The starting design was an 81-residue minibinder set against a DUF1795 domain-containing protein from Sphingomonadales. All structures and outcomes described here were computed, and none was measured in an assay.

Target sequence: MRALLLLAALALSTAAHPASAAALPDRWKTYINVRYGFAICYPSGLFEAQGEADNGDGQVFKARDGAELRAFGTNNVLDRSLAAEFAAQVRSFIGRNGKITYRVTRPGWEVVSGTNGGSRLFYAKTFARNDQFITFQLTYSKAATQRYRPVVDRLAQCFRLTQGHS

Starting design: DDDEEVDLSKMTEEEKQEYYEMEKKVAKFAVKLSKKEFKKGKTLKEVYKFVKKVLKAKGIPTFIFSLYGFILAVYKQYKAE

In silico complex, binder last:
Amino acid sequence: MRALLLLAALALSTAAHPASAAALPDRWKTYINVRYGFAICYPSGLFEAQGEADNGDGQVFKARDGAELRAFGTNNVLDRSLAAEFAAQVRSFIGRNGKITYRVTRPGWEVVSGTNGGSRLFYAKTFARNDQFITFQLTYSKAATQRYRPVVDRLAQCFRLTQGHS
Amino acid sequence: DDDEEVDLSKMTEEEKQEYYEMEKKVAKFAVKLSKKEFKKGKTLKEVYKFVKKVLKAKGIPTFIFSLYGFILAVYKQYKAE
């Protein structure tokens, strides 16, 4: 019940968005990861894809304004719960001074967002499937919140599991 | 320092799937063994050397993935406990 209300709150932030294309970047591409079986869209006019890692784990995307998107899979070789693995990934990602200010936990996935040590914000989502974790992470300047709020909403909608194989 | 990368571009889809399964099994075994050795008070370097020796003795190629990265992750988890 409460988790559904939090998801509705996220939908309300997108509902304030004008119908015009000026509020979202107009050009989007899809990255498909074959190794872990996921897809994510990204604004290709804003982010430059850095190329898939040699081992097929995932990819980093960088924006000129310093925003960074990462999407990747990992095997649960440490035998951790979704909550424990995601907490460890987020702690490593946001550093010592980072703070989680928002969390949604559901069977099979979790979302957190917050600060990444001062003037930056982050948003991260992970799925658990077949003893694997599939994650995206976005960081951006707090000053760019109006630009990235609709981007976050779109990323969260298009980030999905595909045919899953190890 | 045996972080040799595997070239997936030279593999068929079937060979890639076999590699992914082998990598996963070896990583899980190495993690389990590393946890036991860290509990004995071994250093990161000692544990890495020991696990490499065990894998080599079992005929498991240690150059097919980044073994050090998995053992480092176990070390970090052990230190956080």

The binder lay across a site made mostly of loops, leading with its first helix. Tyr20 and Glu23 met the target's Arg35, Lys24 rested on its Asn75, and Lys28 paired with its Asp131. Ala27, Val31 and the third helix's Phe70 and Ala73 covered the target's Val77 and Leu78. Lys35 hydrogen-bonded to that leucine's backbone, while Leu8 touched the target's Asn55. Every edit below was made on the binder.

## Step 1: Positions 23 and 35

Changing glutamate 23 to alanine and lysine 35 to arginine was predicted to destabilize the complex severely. No reliable pose emerged. Alanine could not keep Glu23's salt bridge to the target's Arg35, a plausible cause, although the two edits were not separated. The starting design remained the running best.

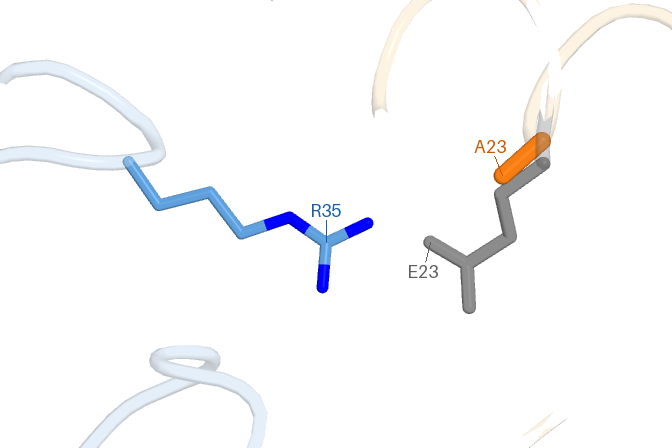
Glutamate 23 to alanine, overlaid on the earlier pose by the target's Arg35, with the old side chain gray, the new one orange and target residues blue. In every panel, a dashed line is a polar contact in that particular model; the discussion ignores those that don't recur across predictions.

## Step 2: Positions 20 and 28

With tyrosine 20 to histidine and lysine 28 to histidine, predicted binding was greatly reduced, and the pose became uncertain. Histidine offered less surface than tyrosine for packing on the target's Arg35. Being short and mostly uncharged, it was also a poor substitute for Lys28 opposite the target's Asp131. Either loss could have mattered, and both edits were dropped.

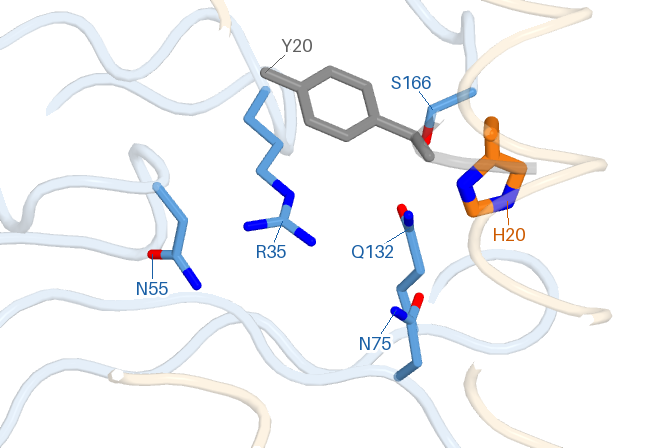
Tyrosine 20 to histidine, with the target's Arg35, Asn55, Asn75, Gln132 and Ser166.

## Step 3: Positions 20 and 64

Tyrosine 20 to tryptophan, together with isoleucine 64 to asparagine, was expected to enhance affinity. Trp20 packed on the target's Arg35 as tyrosine had, and its broader ring may have covered the arginine better. Loop position 64 had no lasting target contact before or after, though its contribution could not be excluded. This variant became the running best.

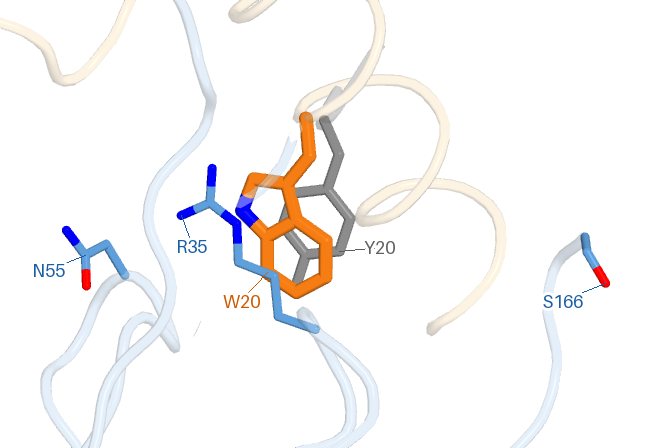
Tyrosine 20 to tryptophan, beside the target's Arg35, Asn55 and Ser166.

## Step 4: Positions 24, 26 and 35

Predicted binding improved with lysine 24 to tyrosine, valine 26 to isoleucine and lysine 35 to arginine. Tyr24 kept the packing on the target's Asn75 and also reached its Asp131, adding packing and a hydrogen bond. Position 26 stayed out of contact.

In the running best, Lys35 had only grazed the target's Leu78 and Asp79. Arginine, with several hydrogen-bond donors, engaged the leucine's backbone and formed a salt bridge with the aspartate, as did Lys28. All three edits were carried forward. Arginine's acceptance here pointed to the loss of Glu23 as the likelier problem in step 1.

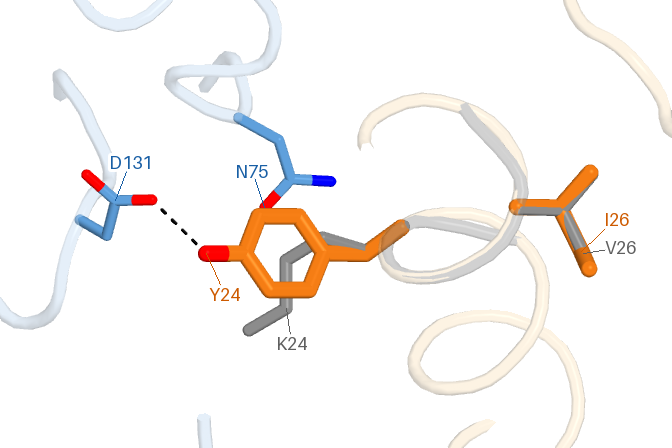
Lysine 24 to tyrosine and valine 26 to isoleucine, with the target's Asn75 and Asp131.

## Step 5: Positions 47 and 61

The pairing of valine 47 to alanine and proline 61 to asparagine was expected to reduce affinity, and was discarded. Neither position, in the second helix or the following loop, held a steady target contact, so the interface offered no explanation. A smaller side chain or more flexible loop may have loosened the binder's own fold.

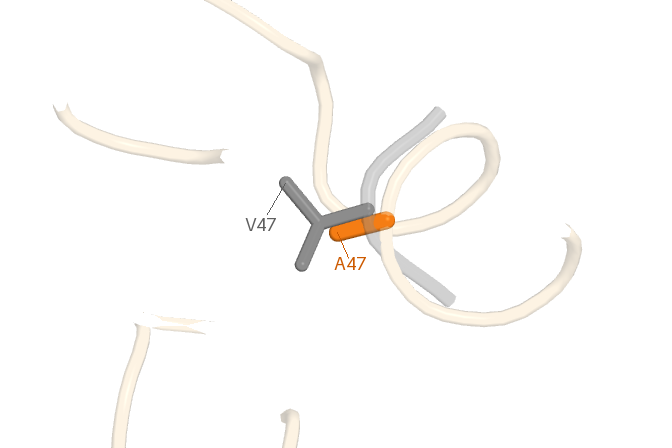
Valine 47 to alanine, with no target residue near enough to draw.

## Step 6: Positions 13, 35 and 70

Glutamate 13 to proline, arginine 35 to lysine and phenylalanine 70 to leucine left predicted binding essentially unchanged. Pro13 lost glutamate's contact with the target's Val34. Lys35 kept the salt bridge to the target's Asp79 but not the backbone hydrogen bond, and Leu70 only brushed the target's Val77. New contacts, from Tyr24 to that valine and from Gln77 to the target's Leu78 backbone, may have compensated. The running best stood.

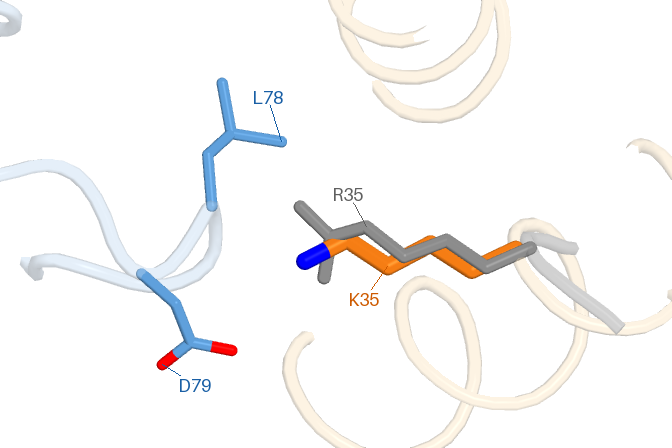
Arginine 35 to lysine, next to the target's Leu78 and Asp79.

## Step 7: Positions 17 and 74

Glutamine 17 to leucine, combined with valine 74 to threonine, was predicted to stabilize the complex. Glutamine had scarcely reached the target's Val34, Arg35 and His165, whereas leucine packed on the valine and histidine, surfaces suited to a nonpolar side chain. Trp20 also gained packing on the target's Asn55 and Gly56, and Gln77 hydrogen-bonded to its Leu78 backbone. Position 74 remained in faint contact with that leucine, making Leu17 the likelier contributor. Both edits entered the running best.

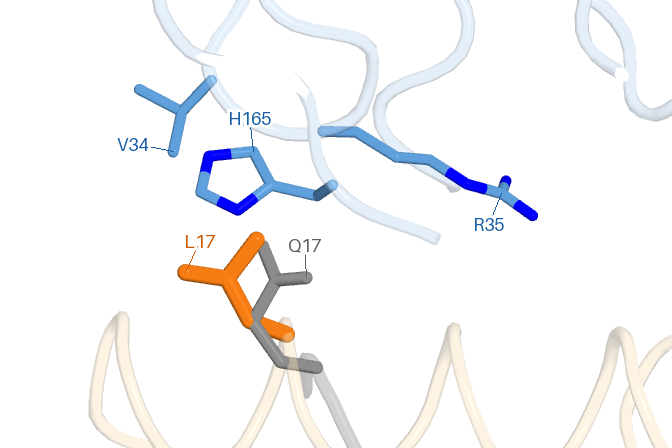
Glutamine 17 to leucine, among the target's Val34, Arg35 and His165.

## Step 8: Positions 21 and 70

Predicted binding held about level after glutamate 21 to lysine and phenylalanine 70 to leucine. Lys21 just reached the target's Ser166, where glutamate had made no steady contact. Leu70 again gave up most of the packing on the target's Val77. Val31 lost that valine too, and Ala73 lost the target's Leu78, but Tyr24 gained contact with the valine, perhaps offsetting this. Neither edit was kept.

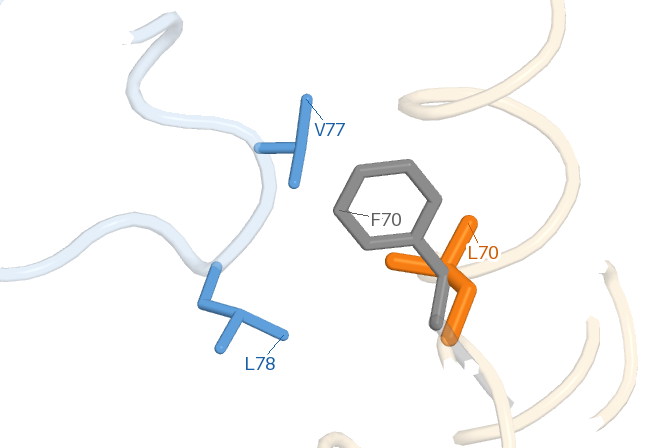
Phenylalanine 70 to leucine, by the target's Val77 and Leu78.

## Step 9: Positions 8 and 21

Leucine 8 to phenylalanine and glutamate 21 to serine reduced predicted binding. Phe8 packed on the target's Asp54 and Asn55, which leucine had only skimmed, while Ser21 lightly touched its Ser166. The contacts did not explain the decline, though a nonpolar ring may have been a poor partner for those polar residues. The running best was retained.

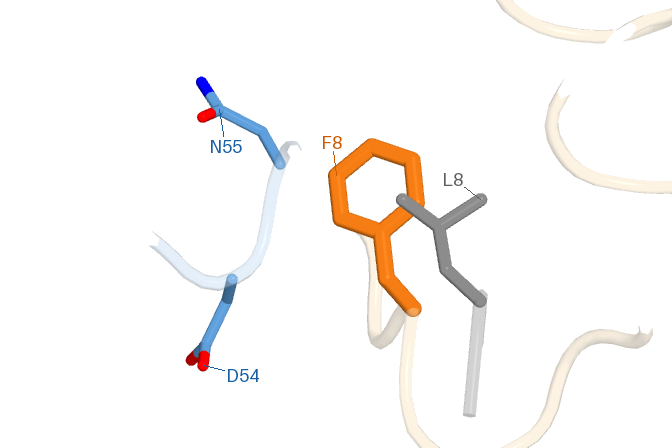
Leucine 8 to phenylalanine, against the target's Asp54 and Asn55.

## Step 10: Positions 17 and 19

Introducing leucine 17 to lysine and tyrosine 19 to histidine was predicted to destabilize the complex. Lys17 abandoned the target's Val34 and His165, while position 19 remained out of contact. Although Leu8 gained packing on the target's Asn55, Trp20 lost its packing on that residue and Gly56, and Glu13 left the valine. This suggested that Leu17 helped seat its neighbors. The edits were set aside.

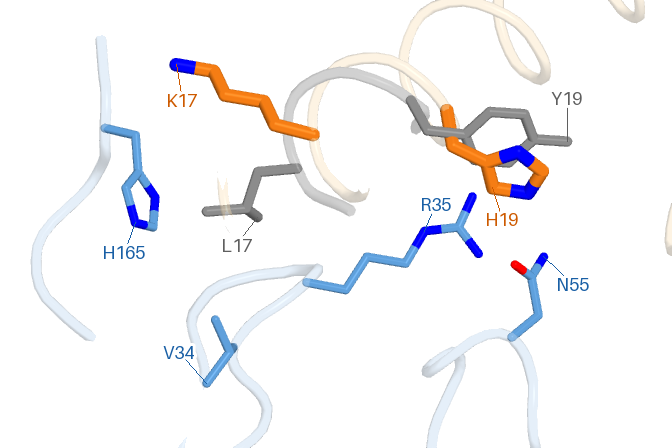
Leucine 17 to lysine and tyrosine 19 to histidine, with the target's Val34, Arg35, Asn55 and His165.

## Step 11: Positions 17 and 28

A large loss of affinity was expected from leucine 17 to aspartate and lysine 28 to leucine. The binder could not be placed reliably. Aspartate put a charge where leucine had packed. Leu28 could replace neither lysine's salt bridges to the target's Asp79 and Asp131 nor its hydrogen bond to the target's Asn76 backbone. Either edit could have been responsible, and neither was adopted.

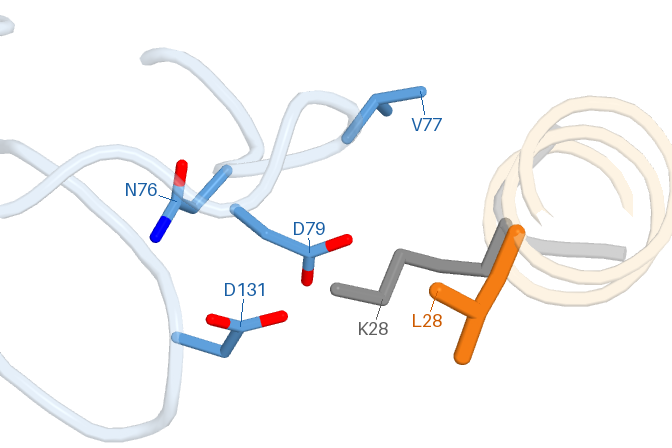
Lysine 28 to leucine, overlaid on the earlier pose with the target's Asn76, Val77, Asp79 and Asp131.

## Step 12: Positions 35, 70 and 77

Predicted binding fell sharply with arginine 35 to histidine, phenylalanine 70 to methionine and glutamine 77 to valine. No dependable pose remained. Arg35 and Gln77 had both hydrogen-bonded to the target's Leu78 backbone. Valine's side chain could not do so, and histidine probably lacked the reach and charge to pair with the target's Asp79. Methionine seemed less suspect, since leucine had been tolerated at 70. All three edits were dropped.

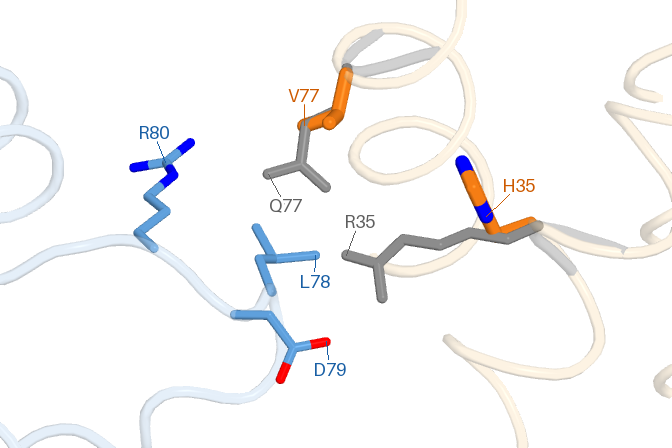
Arginine 35 to histidine and glutamine 77 to valine, overlaid on the earlier pose with the target's Leu78, Asp79 and Arg80.

## Step 13: Positions 20 and 35

Tryptophan 20 to aspartate plus arginine 35 to histidine was expected to reduce affinity drastically. The pose was again unresolved. Trp20 had spanned the target's Arg35, Asn55 and Gly56 and hydrogen-bonded to the asparagine's backbone. Aspartate's charge might have suited the arginine, but it offered little of that surface. His35 also put the salt bridge to the target's Asp79 at risk, so blame could not be divided. The running best stayed.

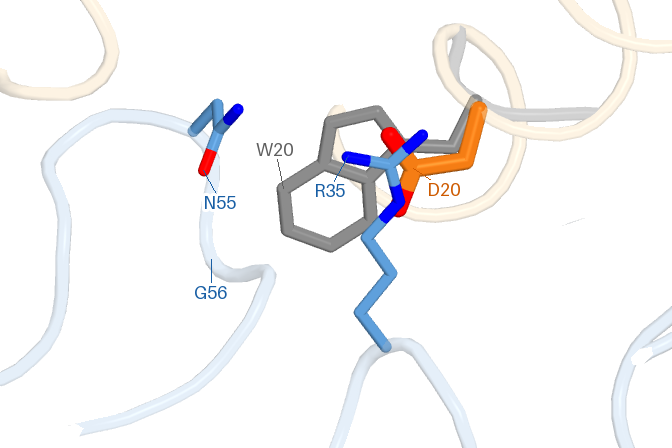
Tryptophan 20 to aspartate, overlaid on the earlier pose with the target's Arg35, Asn55 and Gly56.

## Step 14: Positions 13, 21 and 27

The combination of glutamate 13 to aspartate, glutamate 21 to aspartate and alanine 27 to glutamate lowered predicted affinity. Asp13 still touched the target's Val34, and Asp21 gained contact with its Ser166. Glu27 packed on the target's Val77 as alanine had, but brought bulk and charge to a nonpolar spot. That may have shifted the helix, since Trp20 lost its hold on the target's Asn55 and Gly56. The variant was not kept.

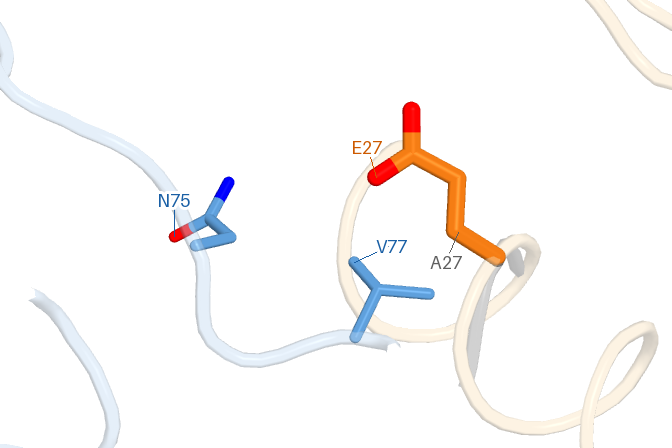
Alanine 27 to glutamate, near the target's Asn75 and Val77.

## Step 15: Positions 21 and 27

Glutamate 21 to arginine and alanine 27 to arginine were predicted to destabilize the complex markedly. No trustworthy pose was found, and both were discarded. Position 21 had made no steady contact and had tolerated lysine, so suspicion fell on Arg27. As with glutamate, a long charged side chain probably did not fit where alanine had sat against the target's Val77.

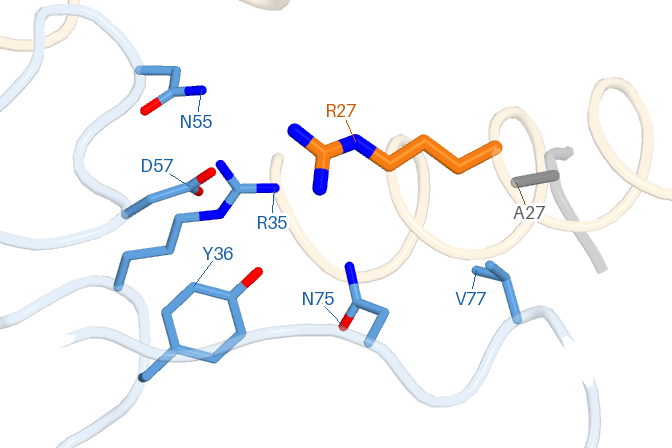
Alanine 27 to arginine, with the target's Arg35, Tyr36, Asn55, Asp57, Asn75 and Val77.

The best design overall came from step 7 and carried Leu17, Trp20, Tyr24, Ile26, Arg35, Asn64 and Thr74. Its predicted binding was greatly improved over the start, and its interface was modelled with confidence.

Final design: DDDEEVDLSKMTEEEKLEYWEMEYKIAKFAVKLSRKEFKKGKTLKEVYKFVKKVLKAKGIPTFNFSLYGFILATYKQYKAE

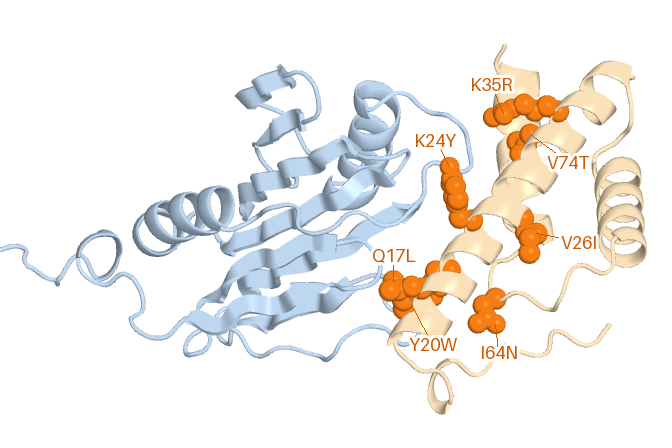
The final complex, with the target pale blue, the binder pale orange and the side chains that differ from the start as orange spheres.

Because edits always came in groups, each position's preference was an inference. The predictions favored a nonpolar binder residue at 17 against the target's Val34 and His165, and a large aromatic at 20 across its Arg35, Asn55 and Gly56, with Glu23 pairing with that arginine. They also favored Tyr24 reaching the target's Asn75 and Asp131, Lys28 bridging its Asp79 and Asp131, and arginine, or possibly lysine, at 35 facing its Asp79.

Around the target's Val77 and Leu78, the favored arrangement was a small Ala27, nonpolar residues at 31, 70 and 73, and Gln77 bonding to the leucine's backbone. The predictions argued against charge at binder position 17, long charged side chains at 27, smaller residues at 20, and loss of charge at 23, 28 or 35.